Mutating a minibinder against a DUF1850 domain-containing protein

The starting design is an 86-residue minibinder: MSEIEKVMKELTPSQREALLDVLEILKKYGFPVPFVKYRKDKDGKPYLIIPPYIAEQLLKEGKSKNGKPKYVLEPDADGMYKVYFR

Its target is a DUF1850 domain-containing protein, or possibly one domain of it: MALCVLAGGKLAMLAASAFTLAWTHSIEKTAWEEDWQVIPAGLQLVEARVKGSGAGMEPPPDARLEDGWFVWKPDMPAQDRLTLAASGATGAGWTLCAAGECLSLGEDASAPVTVQLCGG

In silico complex, binder last:
Amino acid sequence: MALCVLAGGKLAMLAASAFTLAWTHSIEKTAWEEDWQVIPAGLQLVEARVKGSGAGMEPPPDARLEDGWFVWKPDMPAQDRLTLAASGATGAGWTLCAAGECLSLGEDASAPVTVQLCGG
Amino acid sequence: MSEIEKVMKELTPSQREALLDVLEILKKYGFPVPFVKYRKDKDGKPYLIIPPYIAEQLLKEGKSKNGKPKYVLEPDADGMYKVYFR
């Protein structure tokens, strides 16, 4: 399984069956993480997490608290691709980690980042 | 008061209907409703802040009334999205 990441017209190929996507929302001062699997049907979101100023809030019934993160399992079908907004030169970006390697994406003021199976 | 209860108080009945549609979509795709954040823009209009995976599903569901979208999405900072209600 190879993962194809297109950012700013540059293509990166990662030999991985899973990846983590991470970003921050500076306005809310929250950290977000998502665990994805790379399967024949596409990209499967398997877990999402948020950490931030919600300290002291009890987790809702469909989430749990682990090491300061609220964690839940999205109920999504496999996706053909991810399209991630690039915020441009203002600094918002994405971190994608697979197989022990990490990419910083979407930091340039350019087209959105796409993530999909290399096919074709 | 939950973020959703705060938004409900500031909406018209038509906008509340749109909010309920959004909440059903959040539940359908397994997003915990209490994690939705509420804000007002500079014109005082209320909106919700949501992450990209649920924003894509809201766009695909595409609820309409009288030929116009019941809710609209705008980019927020850092790849998050705002949801406004019509």
């Amino acid at each position: 399984m190879a993962l194809c990441v297109l950012a700013g017209g540059k293509l990166a190929m990662l030999a991985a069956s899973a990846f983590t996507l991470a970003w921050t929302h500076s306005i809310e001062k929250t950290a977000w993480e998502e665990d994805w699997q790379v399967i024949p049907a596409g990209l499967q979101l398997v877990e999402a997490r948020v950490k931030g100023s919600g300290a002291g809030m009890e987790p809702p019934p469909d989430a749990r608290l682990e090491d300061g993160w609220f964690v839940w399992k999205p109920d999504m079908p496999a996706q053909d691709r991810l399209t991630l907004a690039a915020s441009g030169a203002t600094g918002a970006g994405w971190t994608l980690c697979a197989a022990g390697e990490c990419l910083s994406l979407g930091e340039d003021a350019s087209a959105p980042v796409t993530v999909q199976l290399c096919g074709g | 008061m939950s973020e959703i209860e705060k938004v409900m108080k500031e909406l018209t009945p038509s906008q509340r209907e749109a909010l309920l549609d959004v909440l059903e979509i959040l539940k359908k795709y397994g997003f915990p409703v209490p994690f939705v954040k509420y804000r007002k823009d500079k014109d005082g209009k209320p909106y919700l802040i949501i992450p990209p995976y649920i924003a894509e599903q809201l766009l695909k569901e595409g609820k309409s009334k009288n030929g116009k979208p019941k809710y609209v999405l705008e980019p927020d900072a850092d790849g998050m999205y705002k949801v406004y209600f019509r």

A binder loop carrying Phe31, Pro32, Pro34 and Phe35 lies across the target's Trp32, Pro60, Phe70 and Trp72. The binder's third helix sets Pro52 against target Trp23 and Trp94, and Tyr53 against target Leu45, Pro74 and Met76. Another binder loop, from Asp76 to Met80, meets the target around His25, while binder Arg39 forms a salt bridge with target Glu28.

All structures and outcomes here are computed, and none comes from an experiment. Each round mutates the working design, meaning the best binder so far, and is judged against it.

Round 1. E56F replaces a helix glutamate that grazes target Gln79 and Thr83, and D76Y replaces a loop aspartate hydrogen-bonded to target His25. Does this pair compromise predicted binding relative to the working design? Prediction: Yes, severely, and the starting design stays. The variant finds no reliable position on the target. Losing the histidine bond or fitting in large aromatic rings could be responsible, but the two mutations cannot be judged separately here.

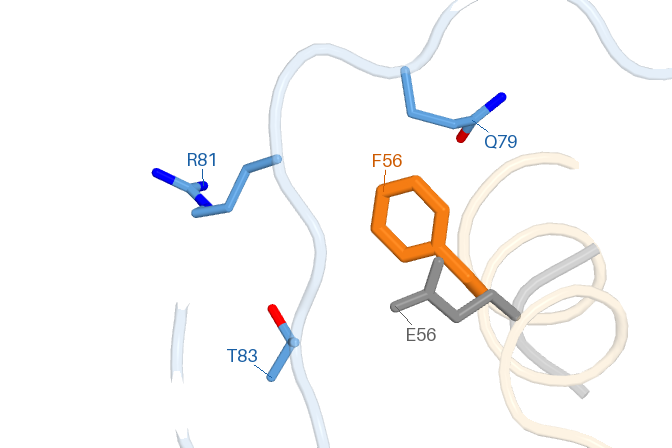
E56F beside target Gln79, Arg81 and Thr83, with the old side chain gray, the new one orange and target residues blue. Only one of the repeated predictions is pictured each time, with dashes for its possible hydrogen bonds; a bond that most other predictions lack is treated as absent in the text.

Round 2. K28A shortens a helix lysine at the fringe of target Asp75, and F31G removes a ring resting on target Trp32 and Trp72. What is your verdict: a help, a hindrance, or neither? Prediction: A major hindrance, so both are dropped. No dependable complex emerges. Stripping the cover from the tryptophans seems the likelier cause, given how little the lysine touches, although the pairing leaves that unproven.

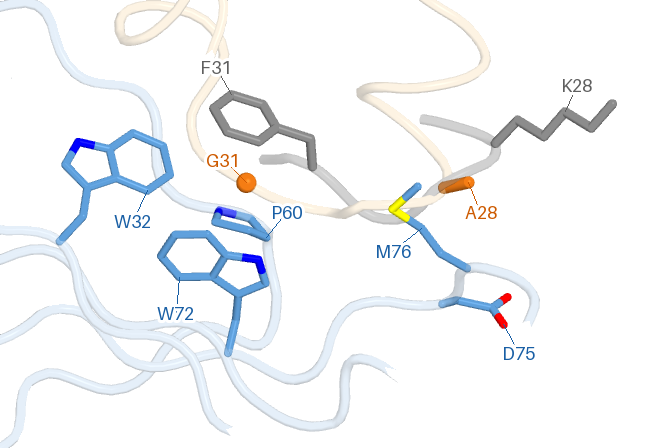
F31G and K28A, with target Trp32, Pro60, Trp72, Asp75 and Met76.

Round 3. F31R puts arginine in place of that same loop phenylalanine on target Trp32 and Trp72. True or false: compared with the working design, modelled binding changes very little. Prediction: False; it deteriorates sharply, and the mutation is discarded. The binder's placement becomes uncertain. Arginine can stack on tryptophan, but here that probably fails to repay the cost of drawing a charge out of water.

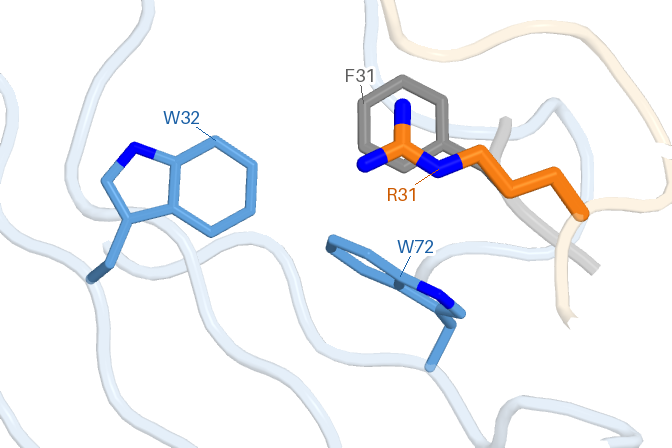
F31R next to target Trp32 and Trp72.

Round 4. F31M exchanges the ring on target Trp32 and Trp72 for methionine. If it were adopted, would it be worth keeping? Prediction: Yes, computed binding improves, and F31M joins the working design. Met31 lies against the same tryptophans, the backbone of binder Gly30 gains a hydrogen bond to target Trp72, and binder Phe35 reaches target Val50. A flexible, nonpolar side chain plausibly preserves the packing while letting the loop settle.

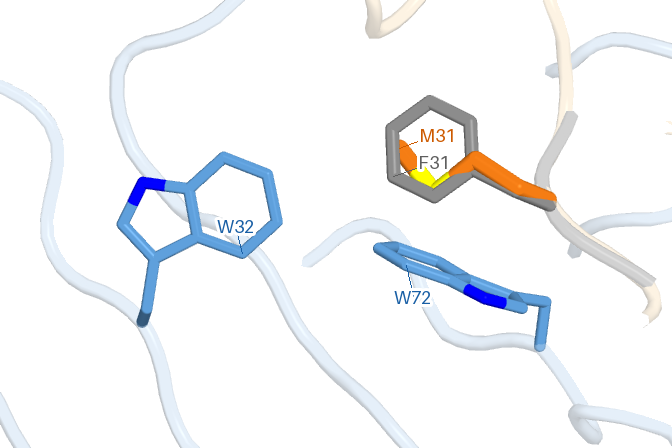
F31M next to target Trp32 and Trp72.

Round 5. R39L replaces the strand arginine paired with target Glu28. D78L replaces a loop aspartate that touches target Thr24 and His25 and hydrogen-bonds to target Ser26. How does this variant bind compared with the working design? Prediction: It is expected to bind far more weakly, and is set aside. Its bound arrangement is unresolved. Leucine's side chain offers neither a salt bridge nor a hydrogen bond, so either mutation could explain the decline.

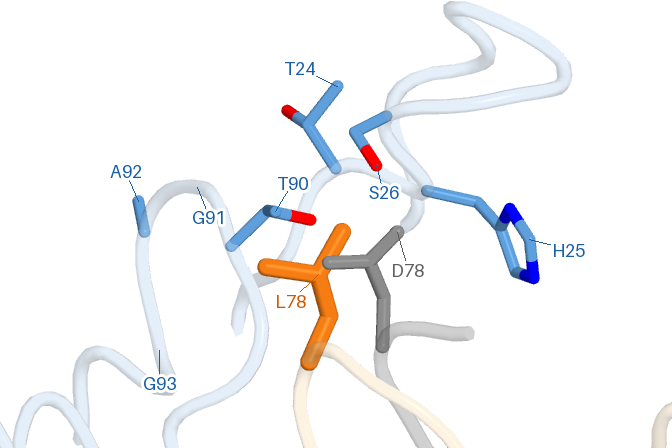
D78L among target residues including Thr24, His25 and Ser26.

Round 6. I49L alters a strand residue lying against target His25 and Glu28, and A77G trims a loop alanine touching target Ile27. Does the pair compromise predicted binding? Prediction: No, it is an improvement, and both mutations are carried forward. Leu49 keeps the same partners, while Gly77 only brushes target Ser87 and Gly91. Binder Pro75 now meets target Ala85 and the backbone of binder Gly79 bonds to target Trp23, though binder Asp78 leaves target Thr24. The loop appears to reseat, but this round cannot apportion the credit.

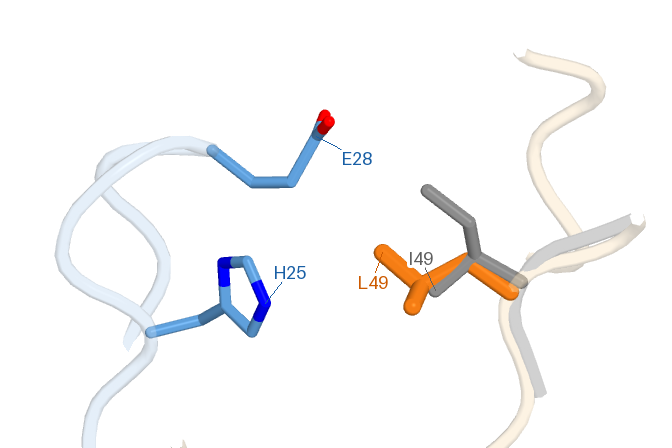
I49L beside target His25 and Glu28.

Round 7. G30Y adds an aromatic side chain to a loop glycine that, in the current model, lightly touches target Trp72 through Asp75. Is this a help, a hindrance, or neither? Prediction: A large hindrance, so glycine stays. No trustworthy fit to the target is found. Tyrosine may simply be too bulky where the two chains run so close together.

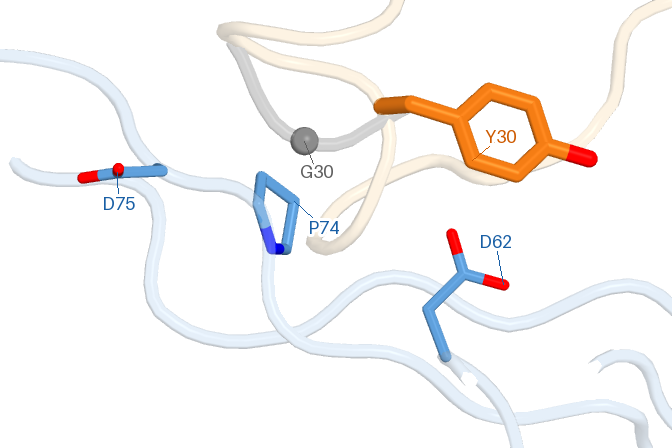
G30Y laid onto the earlier design's pose, with target Asp62, Pro74 and Asp75.

Round 8. Q57R changes a helix glutamine that rests on target Met76 and by now hydrogen-bonds to target Gln79. True or false: computed binding changes very little. Prediction: False; it improves, and Q57R enters the working design. Arg57 still lies against target Met76, but neither it nor binder Lys60 bonds to target Gln79 any longer. These contacts do not explain the gain.

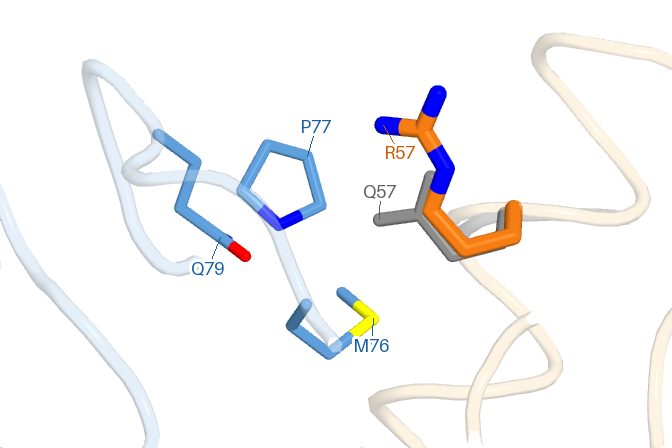
Q57R with target Met76, Pro77 and Gln79.

Round 9. G77P replaces a loop glycine that now shares a backbone hydrogen bond with target Gly88, and Y81I replaces a strand tyrosine just within reach of target Ala85. Would the pair be worth keeping? Prediction: No, modelled binding declines steeply, and neither is kept. The binder cannot be placed with confidence. Proline restricts the backbone and lacks an amide hydrogen, which could upset the loop, but losing the tyrosine may also matter.

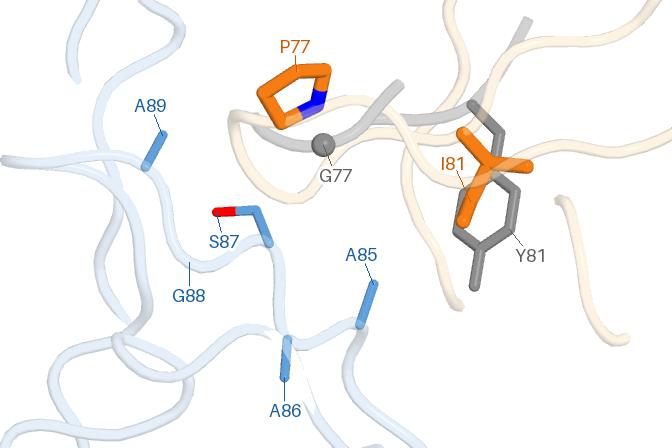
G77P and Y81I near the target stretch from Ala85 to Ala89.

Round 10. P34W replaces a loop proline on target Pro60, and P52Y replaces a helix proline on target Trp23 and Trp94. How does this variant bind compared with the working design? Prediction: Far more weakly in the model, so it is dropped. The binder shifts on the target. Its Trp34 touches target Pro59, Pro60 and Phe70 and makes a backbone bond with target Gly56, while its Tyr52 bonds to target Glu34 and touches target Leu84 and Trp94. Binder Met31, Pro32 and Phe35 lose target Trp32, Asp62 and Pro60, respectively. One or both large rings probably lever the binder out of its seat.

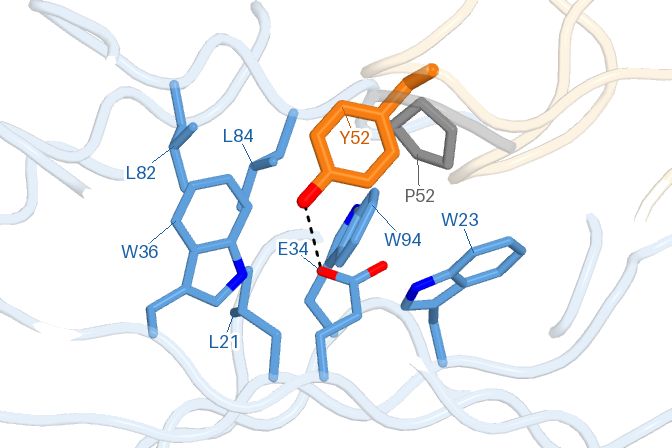
P52Y among target residues including Trp23, Glu34, Leu84 and Trp94.

Round 11. P34A swaps the loop proline on target Pro60 for alanine. Does it compromise predicted binding relative to the working design? Prediction: Yes, it does, and proline stays. Ala34 still touches target Pro60, and binder Glu56 even gains a hydrogen bond to target Gln79. The contacts offer no clear cause, though proline's rigidity may help hold the loop in shape.

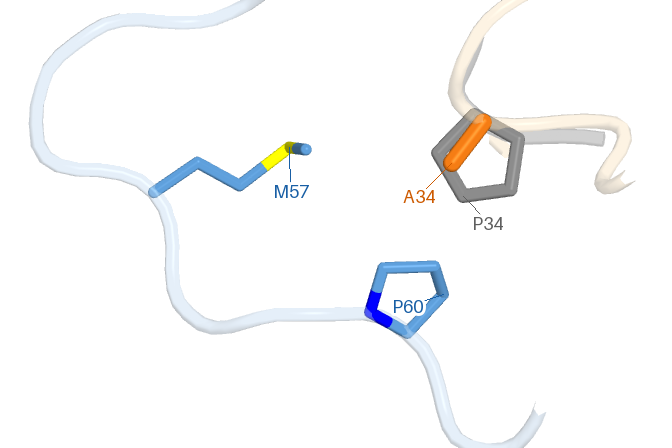
P34A beside target Met57 and Pro60.

Round 12. G30N puts asparagine at the loop glycine, whose backbone hydrogen-bonds to target Trp72. What is your verdict: a help, a hindrance, or neither? Prediction: Neither, really, and the working design is unchanged. Asn30 keeps that bond, adds one to the backbone of target Lys73 and touches target Pro74. Binder Pro32 gains target Pro60, while binder Phe35 loses target Ala63. The site seems to have room for a modest side chain, unlike tyrosine, but extra contacts bring no clear advantage.

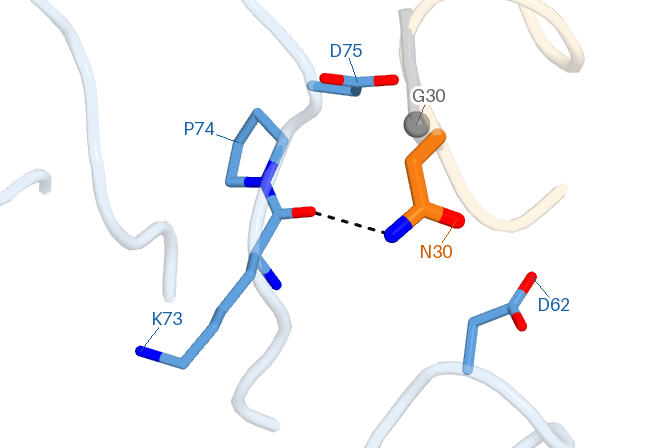
G30N with target Asp62, Lys73, Pro74 and Asp75.

Round 13. V36L lengthens a loop valine that has no consistent contact with the target. True or false: modelled binding changes very little. Prediction: False; it deteriorates, and valine is retained. Leu36 skims target Trp32, while binder Met31 loses its hold on that ring. Binder Phe35, Lys37 and Pro51 gain contacts with target Ser53, Glu28 and Trp23, respectively, but the disturbed methionine packing may outweigh them.

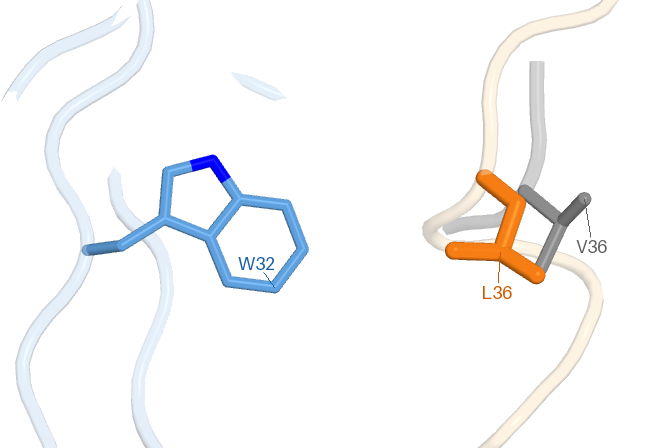
V36L near target Trp32.

Round 14. D76I replaces the loop aspartate that hydrogen-bonds to target His25. If adopted, would it be worth keeping? Prediction: No, computed binding falls a long way, so aspartate stays. Ile76 leans on target Ile27 instead. Despite new contacts elsewhere, the backbone bonds from binder Gly77 to target Gly88 and from binder Gly79 to target Trp23 disappear. This single mutation suggests that the aspartate anchors the whole loop, and its loss could also account for round 1.

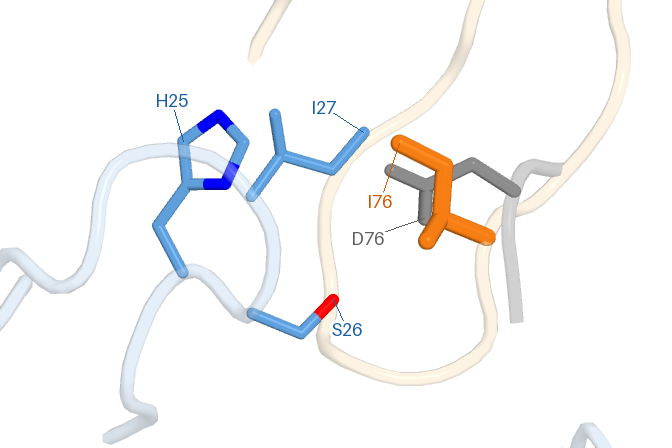
D76I with target His25, Ser26 and Ile27.

Round 15. G30S changes the loop glycine whose backbone bonds to target Trp72, and P32V changes the nearby proline lying on target Asp62 and Trp72. How does the variant bind compared with the working design? Prediction: It is expected to bind much more weakly, and is discarded. No convincing bound structure results. Since position 30 tolerates asparagine, suspicion falls on losing the proline, though neither mutation is tested alone.

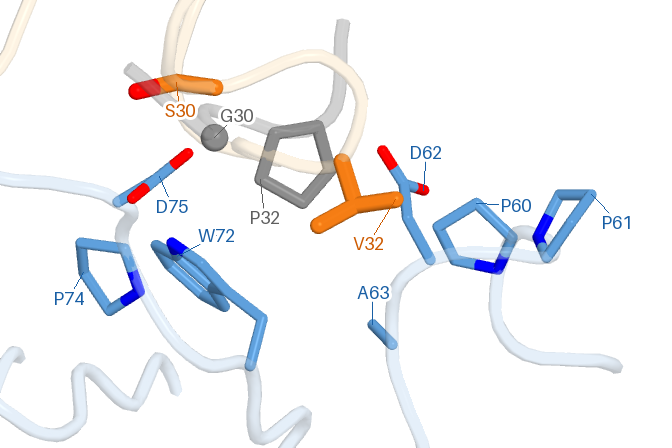
G30S and P32V laid onto the earlier design's pose, with target residues including Asp62, Trp72 and Pro74.

Round 16. R39G removes the strand arginine that pairs with target Glu28, and G77P replaces the loop glycine bonded to the backbone of target Gly88. Do they compromise predicted binding? Prediction: Yes, greatly, and both are dropped. Gly39 makes only glancing contact with target Ile27, and the salt bridge is gone. The Pro77 backbone bonds to target Ser87 instead, and binder Gly79 loses its bond to target Trp23. Either the missing charge or the altered loop could be to blame, consistent with rounds 5 and 9.

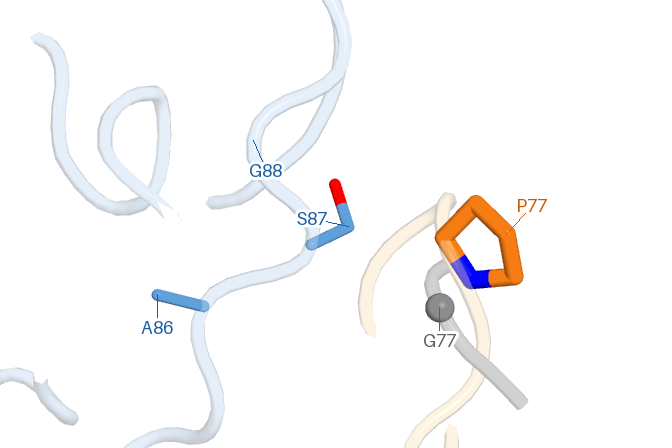
G77P beside target Ala86, Ser87 and Gly88.

Round 17. L49I returns the strand leucine on target His25 and Glu28 to isoleucine. Is that a help, a hindrance, or neither? Prediction: A hindrance, so leucine stays. Ile49 touches the same residues, yet binder Pro75, Gly77 and Gly79 lose their contacts with target Ala85, Gly88 and Trp23, respectively. This reversal isolates a contribution from Leu49, whose side chain branches farther from the backbone and may thereby let the neighbouring loop seat better.

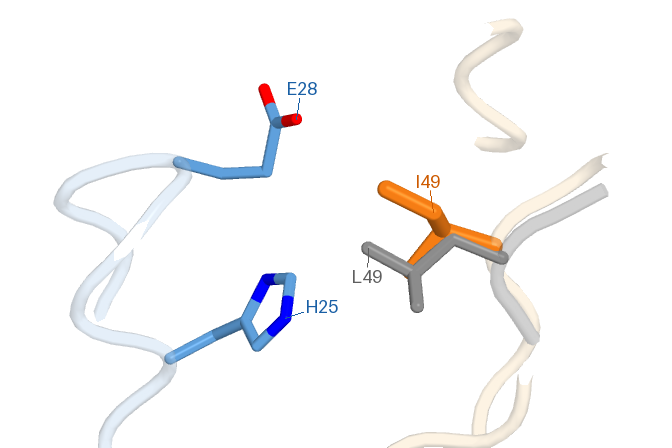
L49I beside target His25 and Glu28.

The best design overall carries F31M, I49L, Q57R and A77G: MSEIEKVMKELTPSQREALLDVLEILKKYGMPVPFVKYRKDKDGKPYLLIPPYIAERLLKEGKSKNGKPKYVLEPDGDGMYKVYFR

Its interface is modelled with confidence, and it is predicted to bind far better than the starting design.

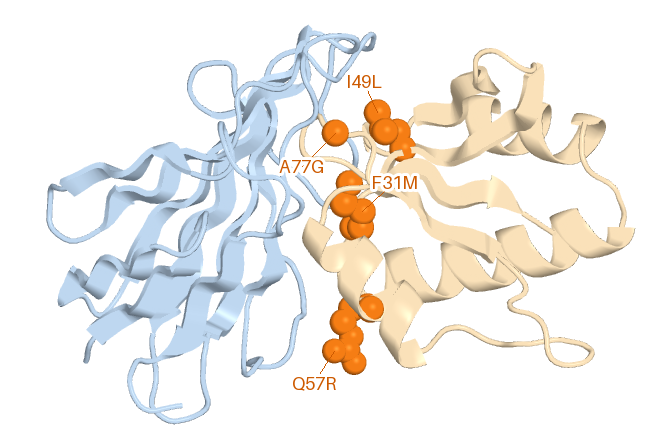
The whole final complex, with the target pale blue, the binder pale orange and the side chains that differ from the start as orange spheres.

The predictions favor well-fitted nonpolar side chains against this target's aromatic surface. On target Trp32 and Trp72, binder position 31 does better with methionine than phenylalanine, and poorly with arginine. Binder Pro34 and Val36 are preferred to the alternatives tried, and Pro32 and Pro52 look worth preserving, on evidence from paired mutations only. Binder Phe35, Tyr53 and Met80 supply broad packing, though they are never varied. Arginine is favored over glutamine at binder position 57, beside target Met76, for reasons that remain unclear.

Around target His25 and Glu28, the predictions favor polar partners and a well-seated loop. The clearest cases are binder Asp76 as a hydrogen-bond partner and leucine over isoleucine at position 49. Binder Arg39, Gly77 and Asp78 are sensible to retain, although none is tested alone. The changes to avoid are trading these polar groups for hydrophobic ones, placing a bulky ring at binder position 30 and, less certainly, introducing large rings at 34 and 52 or proline at 77.